# Side-chain replacements in a minibinder against RsfS

Our target was the ribosomal silencing factor RsfS from Tissierellia.

Target sequence: MANLQEQIQAITQACQDKKASDIDVLPVGKMTSLTEYFVLASGNSTAQVDAIADAVIEKMEDLGIEPSHRQGQREARWIVLDFGDVIVHIFHREERDYYGLERLWKKDREEDHEED

Starting binder sequence: SGLLDGLLLARTPDEVAREGKRVADELKKGASPEIRKKIEPFEKPVEGAVEHLRKIEDPERRAQDVRAHAILLATAAAMIALQ

Modelled complex:
């Protein structure tokens, strides 16, 4: 049976194989009772978001693990893959920009619009 | 009783705003000045997200967007808390 480290490695490798951006692994088990890890990834097109999701599902199936739930939009704008101890979130980059939330944790990389 | 459970269970724009503020307040407890600077940007988008979400007329789309905002806020909060 694949342990959590093996699951995370399979998920992140699948994301990397499909050229996902902004891959983040967050150990959230001390912050919520709902899961142990979030894994986030982004794609630049709906086709890429679908490909990332399919690759994650295939890698996890190789470990004998199927998602208990796949929740997503018609056009792969945001897909949630619930593997129980790991929940994978795959966003189209424009959906993250649309909600205005992406700047929360990337602000130290962006210019603050302060002219120097 | 976890830090993120309220956000992850939020179903309305008002719940996202309330839980987001609660999470920000919890993160500030004992936070260094550097961590407090990261919490400030988190609080402002919470207010903007509520206003945006309330303008969505389609109840299904609004519910989906509420969920997405809650998840992204929970993600940002987790990243701050892990520093």
């Amino acid at each position: 049976m694949a342990n959590l480290q093996e699951q995370i490695q399979a998920i992140t490798q699948a994301c990397q194989d499909k050229k996902a951006s902004d891959i983040d692994v967050l150990p959230v088990g001390k912050m919520t009772s709902l899961t142990e890890y979030f894994v986030l990834a982004s794609g630049n097109s709906t086709a890429q978001v679908d490909a990332i999701a399919d690759a994650v599902i295939e890698k996890m199936e190789d470990l004998g693990i199927e998602p208990s739930h796949r929740q997503g939009q018609r056009e792969a704008r945001w897909i949630v893959l619930d593997f129980g101890d790991v929940i994978v979130h795959i966003f189209h980059r424009e959906e993250r920009d649309y909600y205005g939330l992406e700047r929360l944790w990337k602000k130290d990389r962006e210019e603050d619009h302060e002219e120097d | 009783s976890g830090l993120l459970d309220g956000l992850l269970l939020a179903r309305t724009p008002d719940e996202v705003a309330r839980e987001g503020k609660r999470v920000a307040d919890e993160l500030k407890k004992g936070a260094s000045p550097e961590i407090r600077k990261k919490i400030e940007p988190f609080e402002k988008p919470v207010e903007g997200a509520v206003e945006h979400l309330r303008k969505i007329e389609d109840p299904e789309r609004r519910a989906q967007d509420v969920r997405a905002h809650a998840i992204l806020l929970a993600t940002a909060a987790a990243m701050i808390a892990l520093q």

All structures here were modeled, so take every effect on binding as a prediction rather than a measurement.

## 1. L3M

We began with L3M, in the binder's opening loop, where Leu3 made a backbone-to-backbone hydrogen bond with target Met31. Introduced into this binder, the replacement had essentially no effect on predicted binding, so the starting sequence remained our working design. Met3 kept the bond and also rested against target Met31, a contact that apparently added little.

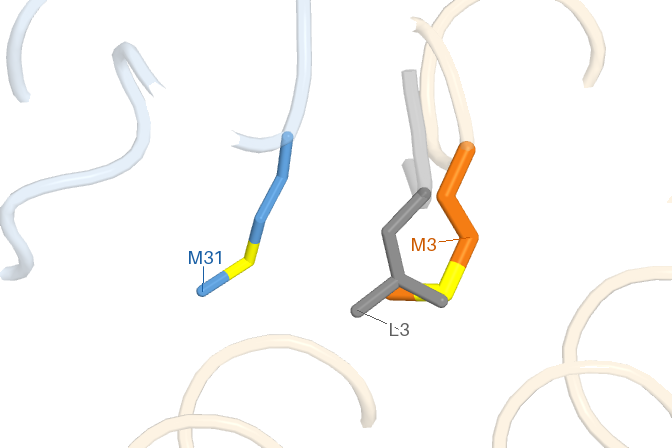
L3M beside target Met31, with the old side chain in gray, the new one in orange and the target in blue. In every panel, a dashed line is a polar contact in that particular model; only those that persist from model to model count as bonds in the text.

## 2. Q64H

In binder helix 4, Gln64 had no lasting contact with the target. Given Q64H, the variant was expected to roughly equal the working design in binding, and it was set aside. The histidine did reach target Trp78, but a new contact need not bring a gain.

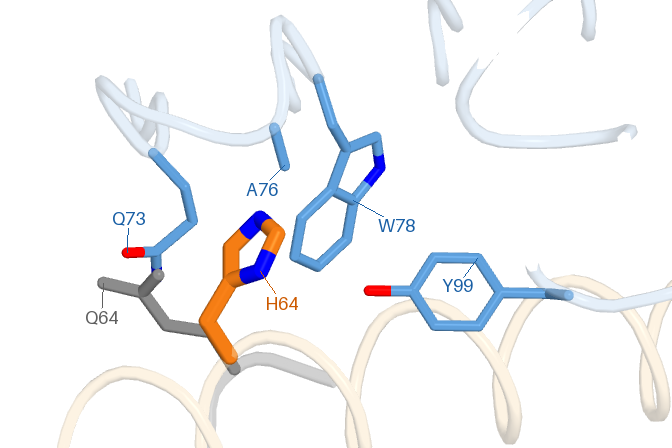
Q64H with target Gln73, Ala76, Trp78 and Tyr99.

## 3. L4W

L4W changed a leucine in binder helix 1 that lay against target Met31 and Thr32 and shared a backbone hydrogen bond with Met31. The model returned greatly impaired binding, and Leu4 stayed. The variant could not be placed reliably on the target; perhaps the indole ring was too bulky for a spot where the two backbones ran so close.

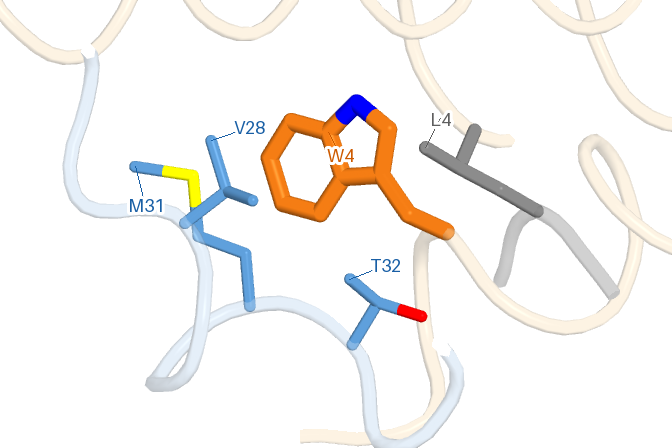
L4W with target Val28, Met31 and Thr32.

## 4. A78D

Next came A78D, in binder helix 4, where the alanine just grazed target Val28 and Met31. Relative to the working design, predicted binding deteriorated sharply, and the replacement was dropped. No dependable complex emerged. A plausible cause was the cost of burying a charge beside nonpolar side chains.

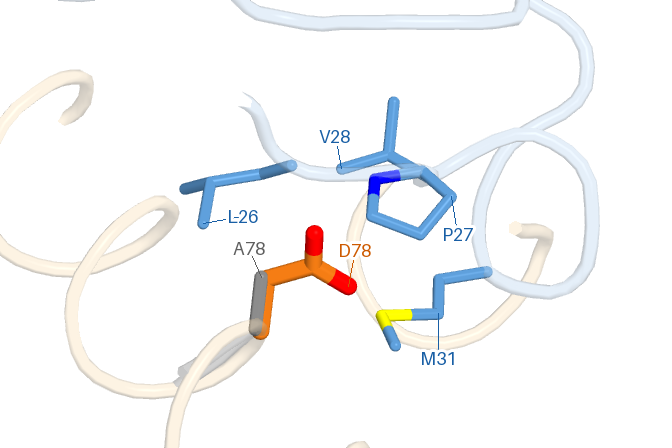
A78D laid onto the working design's pose, with target Leu26, Pro27, Val28 and Met31.

## 5. A78L

A78L put a hydrophobic residue at that same position near target Val28 and Met31. In this binder, it was predicted to impair binding, though less than aspartate had, and Ala78 stayed. Again the placement was uncertain. Together, the two variants suggested that space was tight here, with charge an additional penalty.

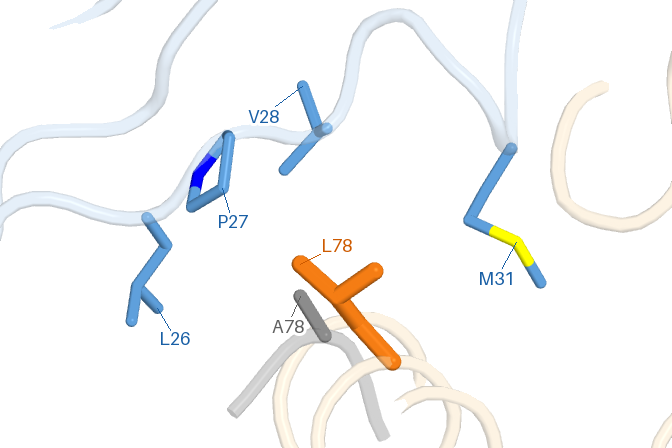
A78L with target Leu26, Pro27, Val28 and Met31.

## 6. L8I/A74D

Binder Leu8, in helix 1, leaned on target Thr32 and Leu34, while binder Ala74, in helix 4, brushed target Phe38. Given L8I/A74D, the variant was expected to fall short of the working design in binding, and neither replacement was kept. There was no trustworthy arrangement to inspect. A carboxylate beside an aromatic face, or a beta-branched residue in a helix, could have been responsible; we could not separate them.

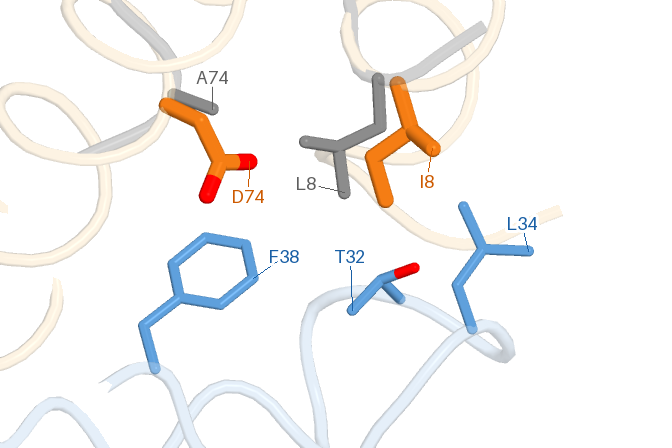
L8I/A74D laid onto the working design's pose, with target Thr32, Leu34 and Phe38.

## 7. P41E

P41E took us to binder helix 3, where the proline had no consistent target partner. The model returned greatly improved binding, and this variant became the working design. Glu41 formed a salt bridge with target Arg103, and elsewhere binder Asp5 gained contact with target Leu34. The charge pair was the likeliest explanation, although removing a proline may also have steadied the helix.

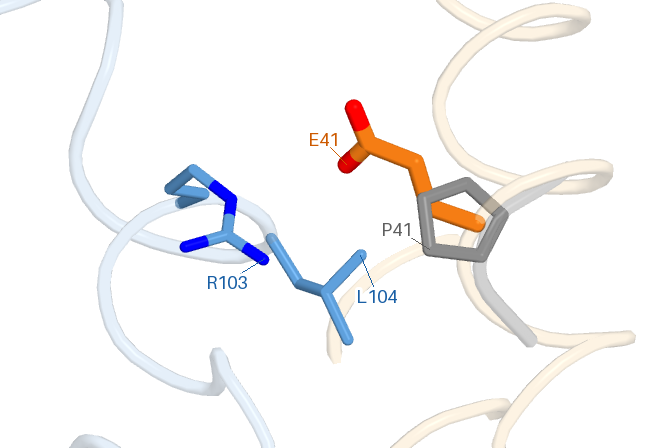
P41E with target Arg103 and Leu104, the earlier binder laid onto the new pose.

## 8. K38R/L72A

K38R/L72A involved binder helices 3 and 4. Lys38 lightly touched target Arg103 and Leu104, and Leu72 sat among target Trp78, Phe91, Tyr99 and Leu101. Against the working design, computed binding deteriorated severely, and the pair was discarded.

Arg38 only skimmed target Leu104, while Ala72 retained just target Trp78 and Tyr99. Binder Thr75 also lost its hydrogen bond and packing with target His89, and binder Leu4 lost target Thr32. An underfilled hydrophobic pocket seemed the likely cause, but neither replacement was tested alone.

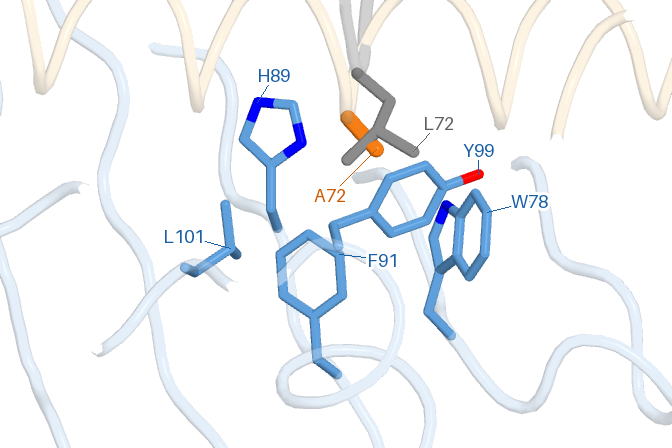
L72A with target Trp78, His89, Phe91, Tyr99 and Leu101.

## 9. A68R

Ala68, in binder helix 4, rested on target Trp78. When introduced, A68R improved predicted binding, and it joined P41E in the working design. Arg68 stretched along target Gln71, Trp78 and Val80 and hydrogen-bonded to the Trp78 backbone. Its long aliphatic stem and polar tip probably suited this mixed surface, even though binder Leu72 lost contact with target Phe91.

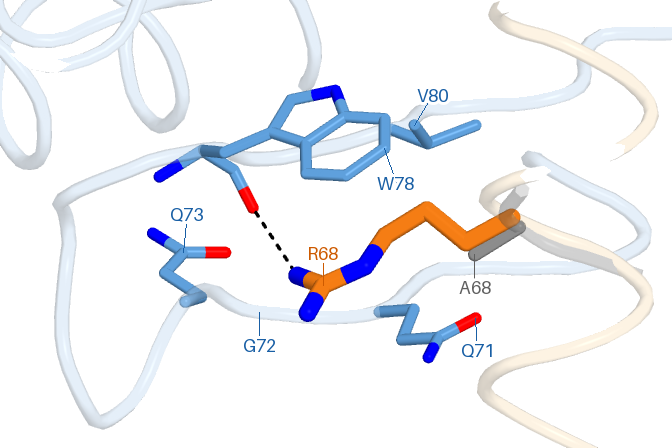
A68R with target Gln71, Gly72, Gln73, Trp78 and Val80.

## 10. L3Y

We returned to binder Leu3 and its backbone bond to target Met31. With L3Y, the variant was expected to bind about as well as the working design, which stood. Tyr3 kept the bond and added packing against Met31, while binder Leu4 lost target Thr32. As with methionine, the backbone seemed to matter more than the side chain.

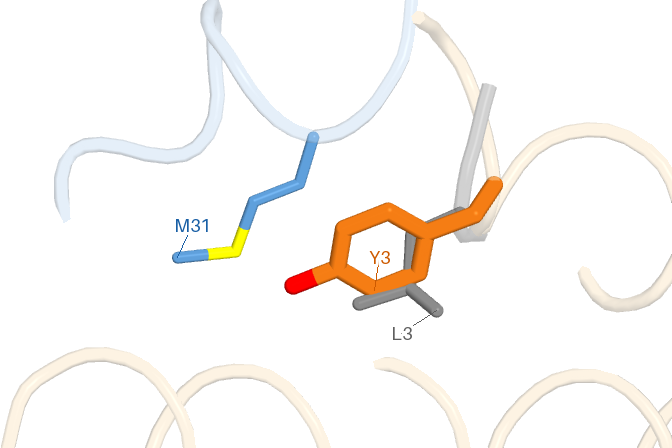
L3Y with target Met31.

## 11. R67K

R67K changed an arginine in binder helix 4 that lay against target His69 and formed a salt bridge with target Asp82. The model reported essentially unaltered binding, and Arg67 stayed. Lysine kept the His69 contact without the bridge, suggesting that this charge pair contributed little.

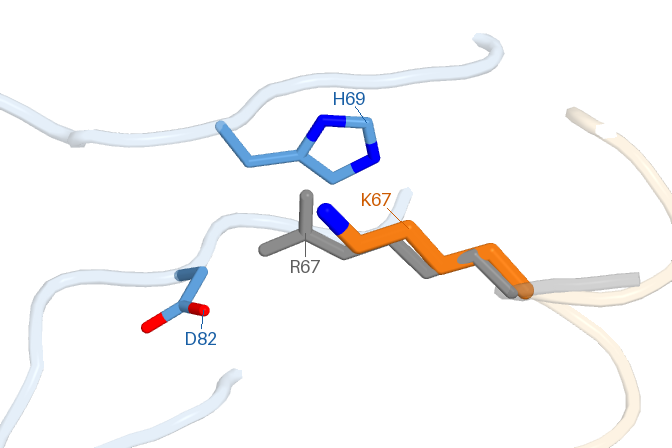
R67K with target His69 and Asp82.

## 12. Q83N

Q83N shortened the binder's C-terminal residue, which touched target Lys106. Relative to the working design, predicted binding persisted about unchanged, so the replacement was not adopted. Asn83 hydrogen-bonded to the backbone of target Leu104 instead, and binder Leu82 lost target Pro27, possibly an even trade.

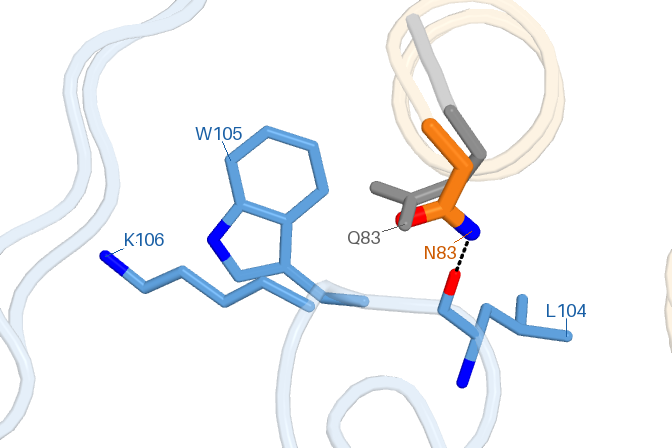
Q83N with target Leu104, Trp105 and Lys106.

## 13. I71S/T75Y

Here binder helix 4 faced the target's strands. Ile71 made glancing contact with target Phe38, Val80, Ile87 and His89; Thr75 pressed against target Phe38, Leu40 and His89, hydrogen-bonding to the histidine. Introduced together, I71S/T75Y had no appreciable effect on modeled binding and were not carried forward.

Ser71 took over the bond to target His89. Tyr75 hydrogen-bonded to target Asp24 and lay against target Leu26, Phe38, Leu40 and Trp105. Elsewhere, binder Leu3, His69 and Leu72 gained contacts while binder Ala78 and Met79 lost some, so the changes may have canceled out.

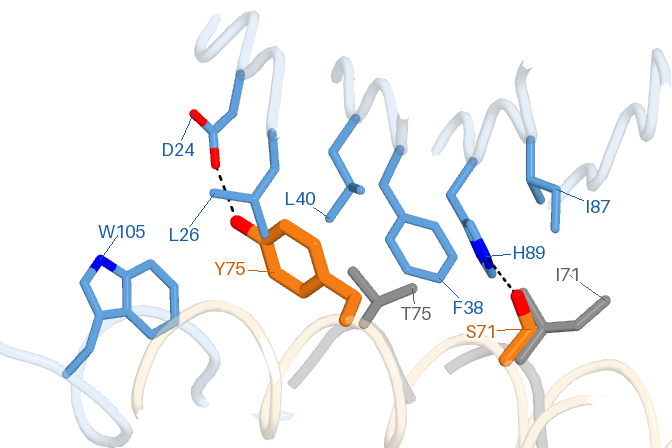
I71S/T75Y with target Asp24, Leu26, Phe38, Leu40, Ile87, His89 and Trp105.

## 14. R67Q

We came back to binder Arg67 and its target partners, His69 and Asp82. Given R67Q, binding was expected to roughly match the working design, which again stood. Gln67 kept the His69 contact and lost the salt bridge, while binder Leu72 regained target Phe91. Even the positive charge appeared dispensable.

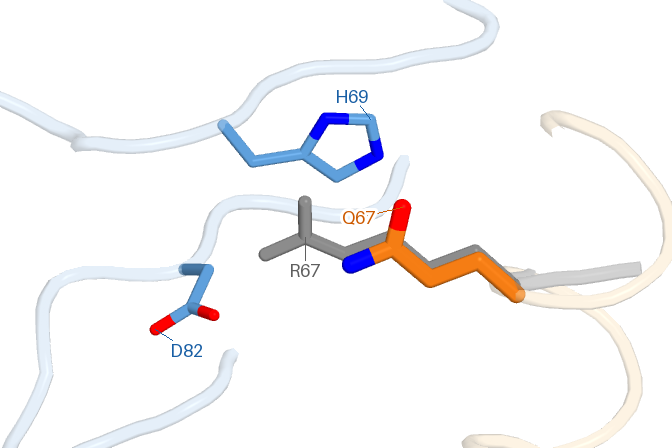
R67Q with target His69 and Asp82.

## 15. P45L/D65E

Pro45, in binder helix 3, had no stable target contact, and Asp65, in binder helix 4, hydrogen-bonded to target Gln71. For P45L/D65E, the model returned improved binding, and both entered the working design.

Leu45 settled against target Tyr99, and Glu65 preserved the bond to target Gln71. Binder Glu41 gained contact with target Leu104, while binder Leu8 lost target Phe38. New hydrophobic packing and a more regular helix could explain the gain, but neither replacement could be credited alone.

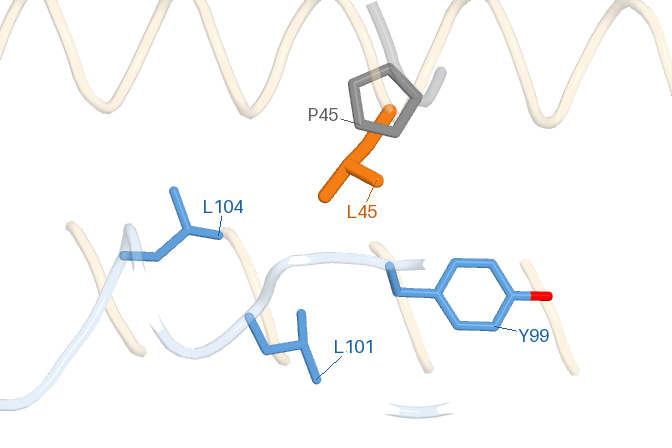
P45L with target Tyr99, Leu101 and Leu104.

## 16. Q83R

Q83R revisited the binder's terminal glutamine, now only loosely touching target Leu104, Trp105 and Lys106. Compared with the working design, predicted binding held about level, and Gln83 stayed.

Arg83 lay against target Trp105, hydrogen-bonded to its backbone and formed a salt bridge with target Asp108. Binder Lys38 gained a bond to the backbone of target Arg103, and binder Leu8 recovered target Phe38, but binder Glu41 lost target Leu104. These contacts did not explain the flat result.

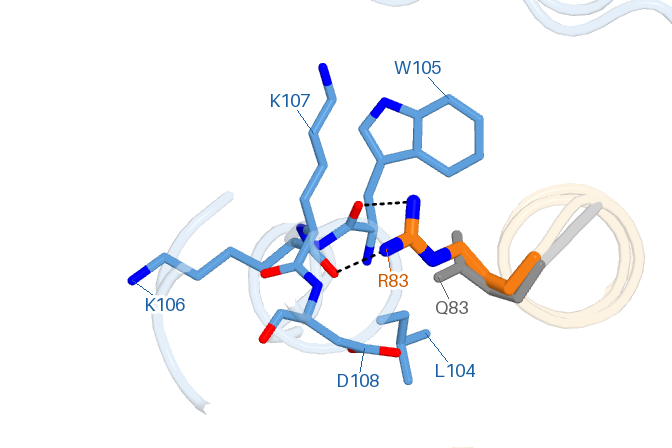
Q83R with target Leu104, Trp105, Lys106, Lys107 and Asp108.

## What the predictions favored

The best design carried P41E/P45L/D65E/A68R and was predicted to bind far better than the start.

Final binder sequence: SGLLDGLLLARTPDEVAREGKRVADELKKGASPEIRKKIEEFEKLVEGAVEHLRKIEDPERRAQEVRRHAILLATAAAMIALQ

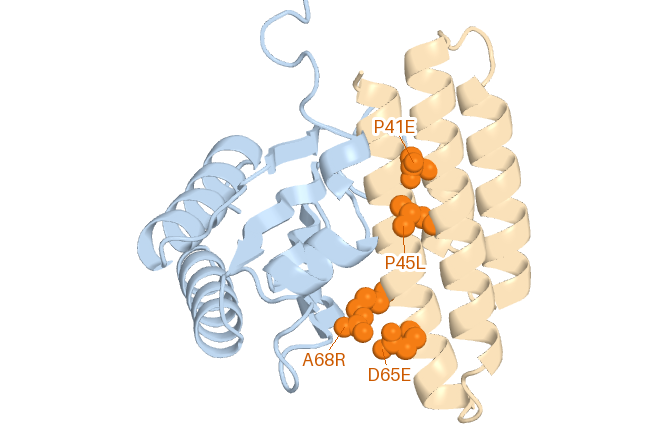
The final complex, with the target in pale blue, the binder in pale orange and the replaced side chains as orange spheres.

So what did this target want? The predictions favored a largely hydrophobic face on binder helix 4. Leu72 met target Trp78, Tyr99 and Leu101; Thr75 bonded to target His89; and Met79 and Leu82, never varied, covered target Leu26 and Trp105. From binder helix 1, Leu4, Asp5, Leu8 and Leu9 held the target loop from Met31 to Leu34.

Around that core, they favored glutamate at binder position 41 facing target Arg103, and arginine at 68 along target Trp78. Leucine at 45 beside target Tyr99 and glutamate at 65 beside target Gln71 were favored as a pair. Binder positions 3, 64, 67 and 83, and 71 with 75, tolerated the replacements tried without benefit.

The predictions argued against tryptophan at binder position 4 and against larger or acidic residues in place of Ala78. On the evidence of paired replacements only, they also cautioned against trimming Leu72 or placing an acid at 74.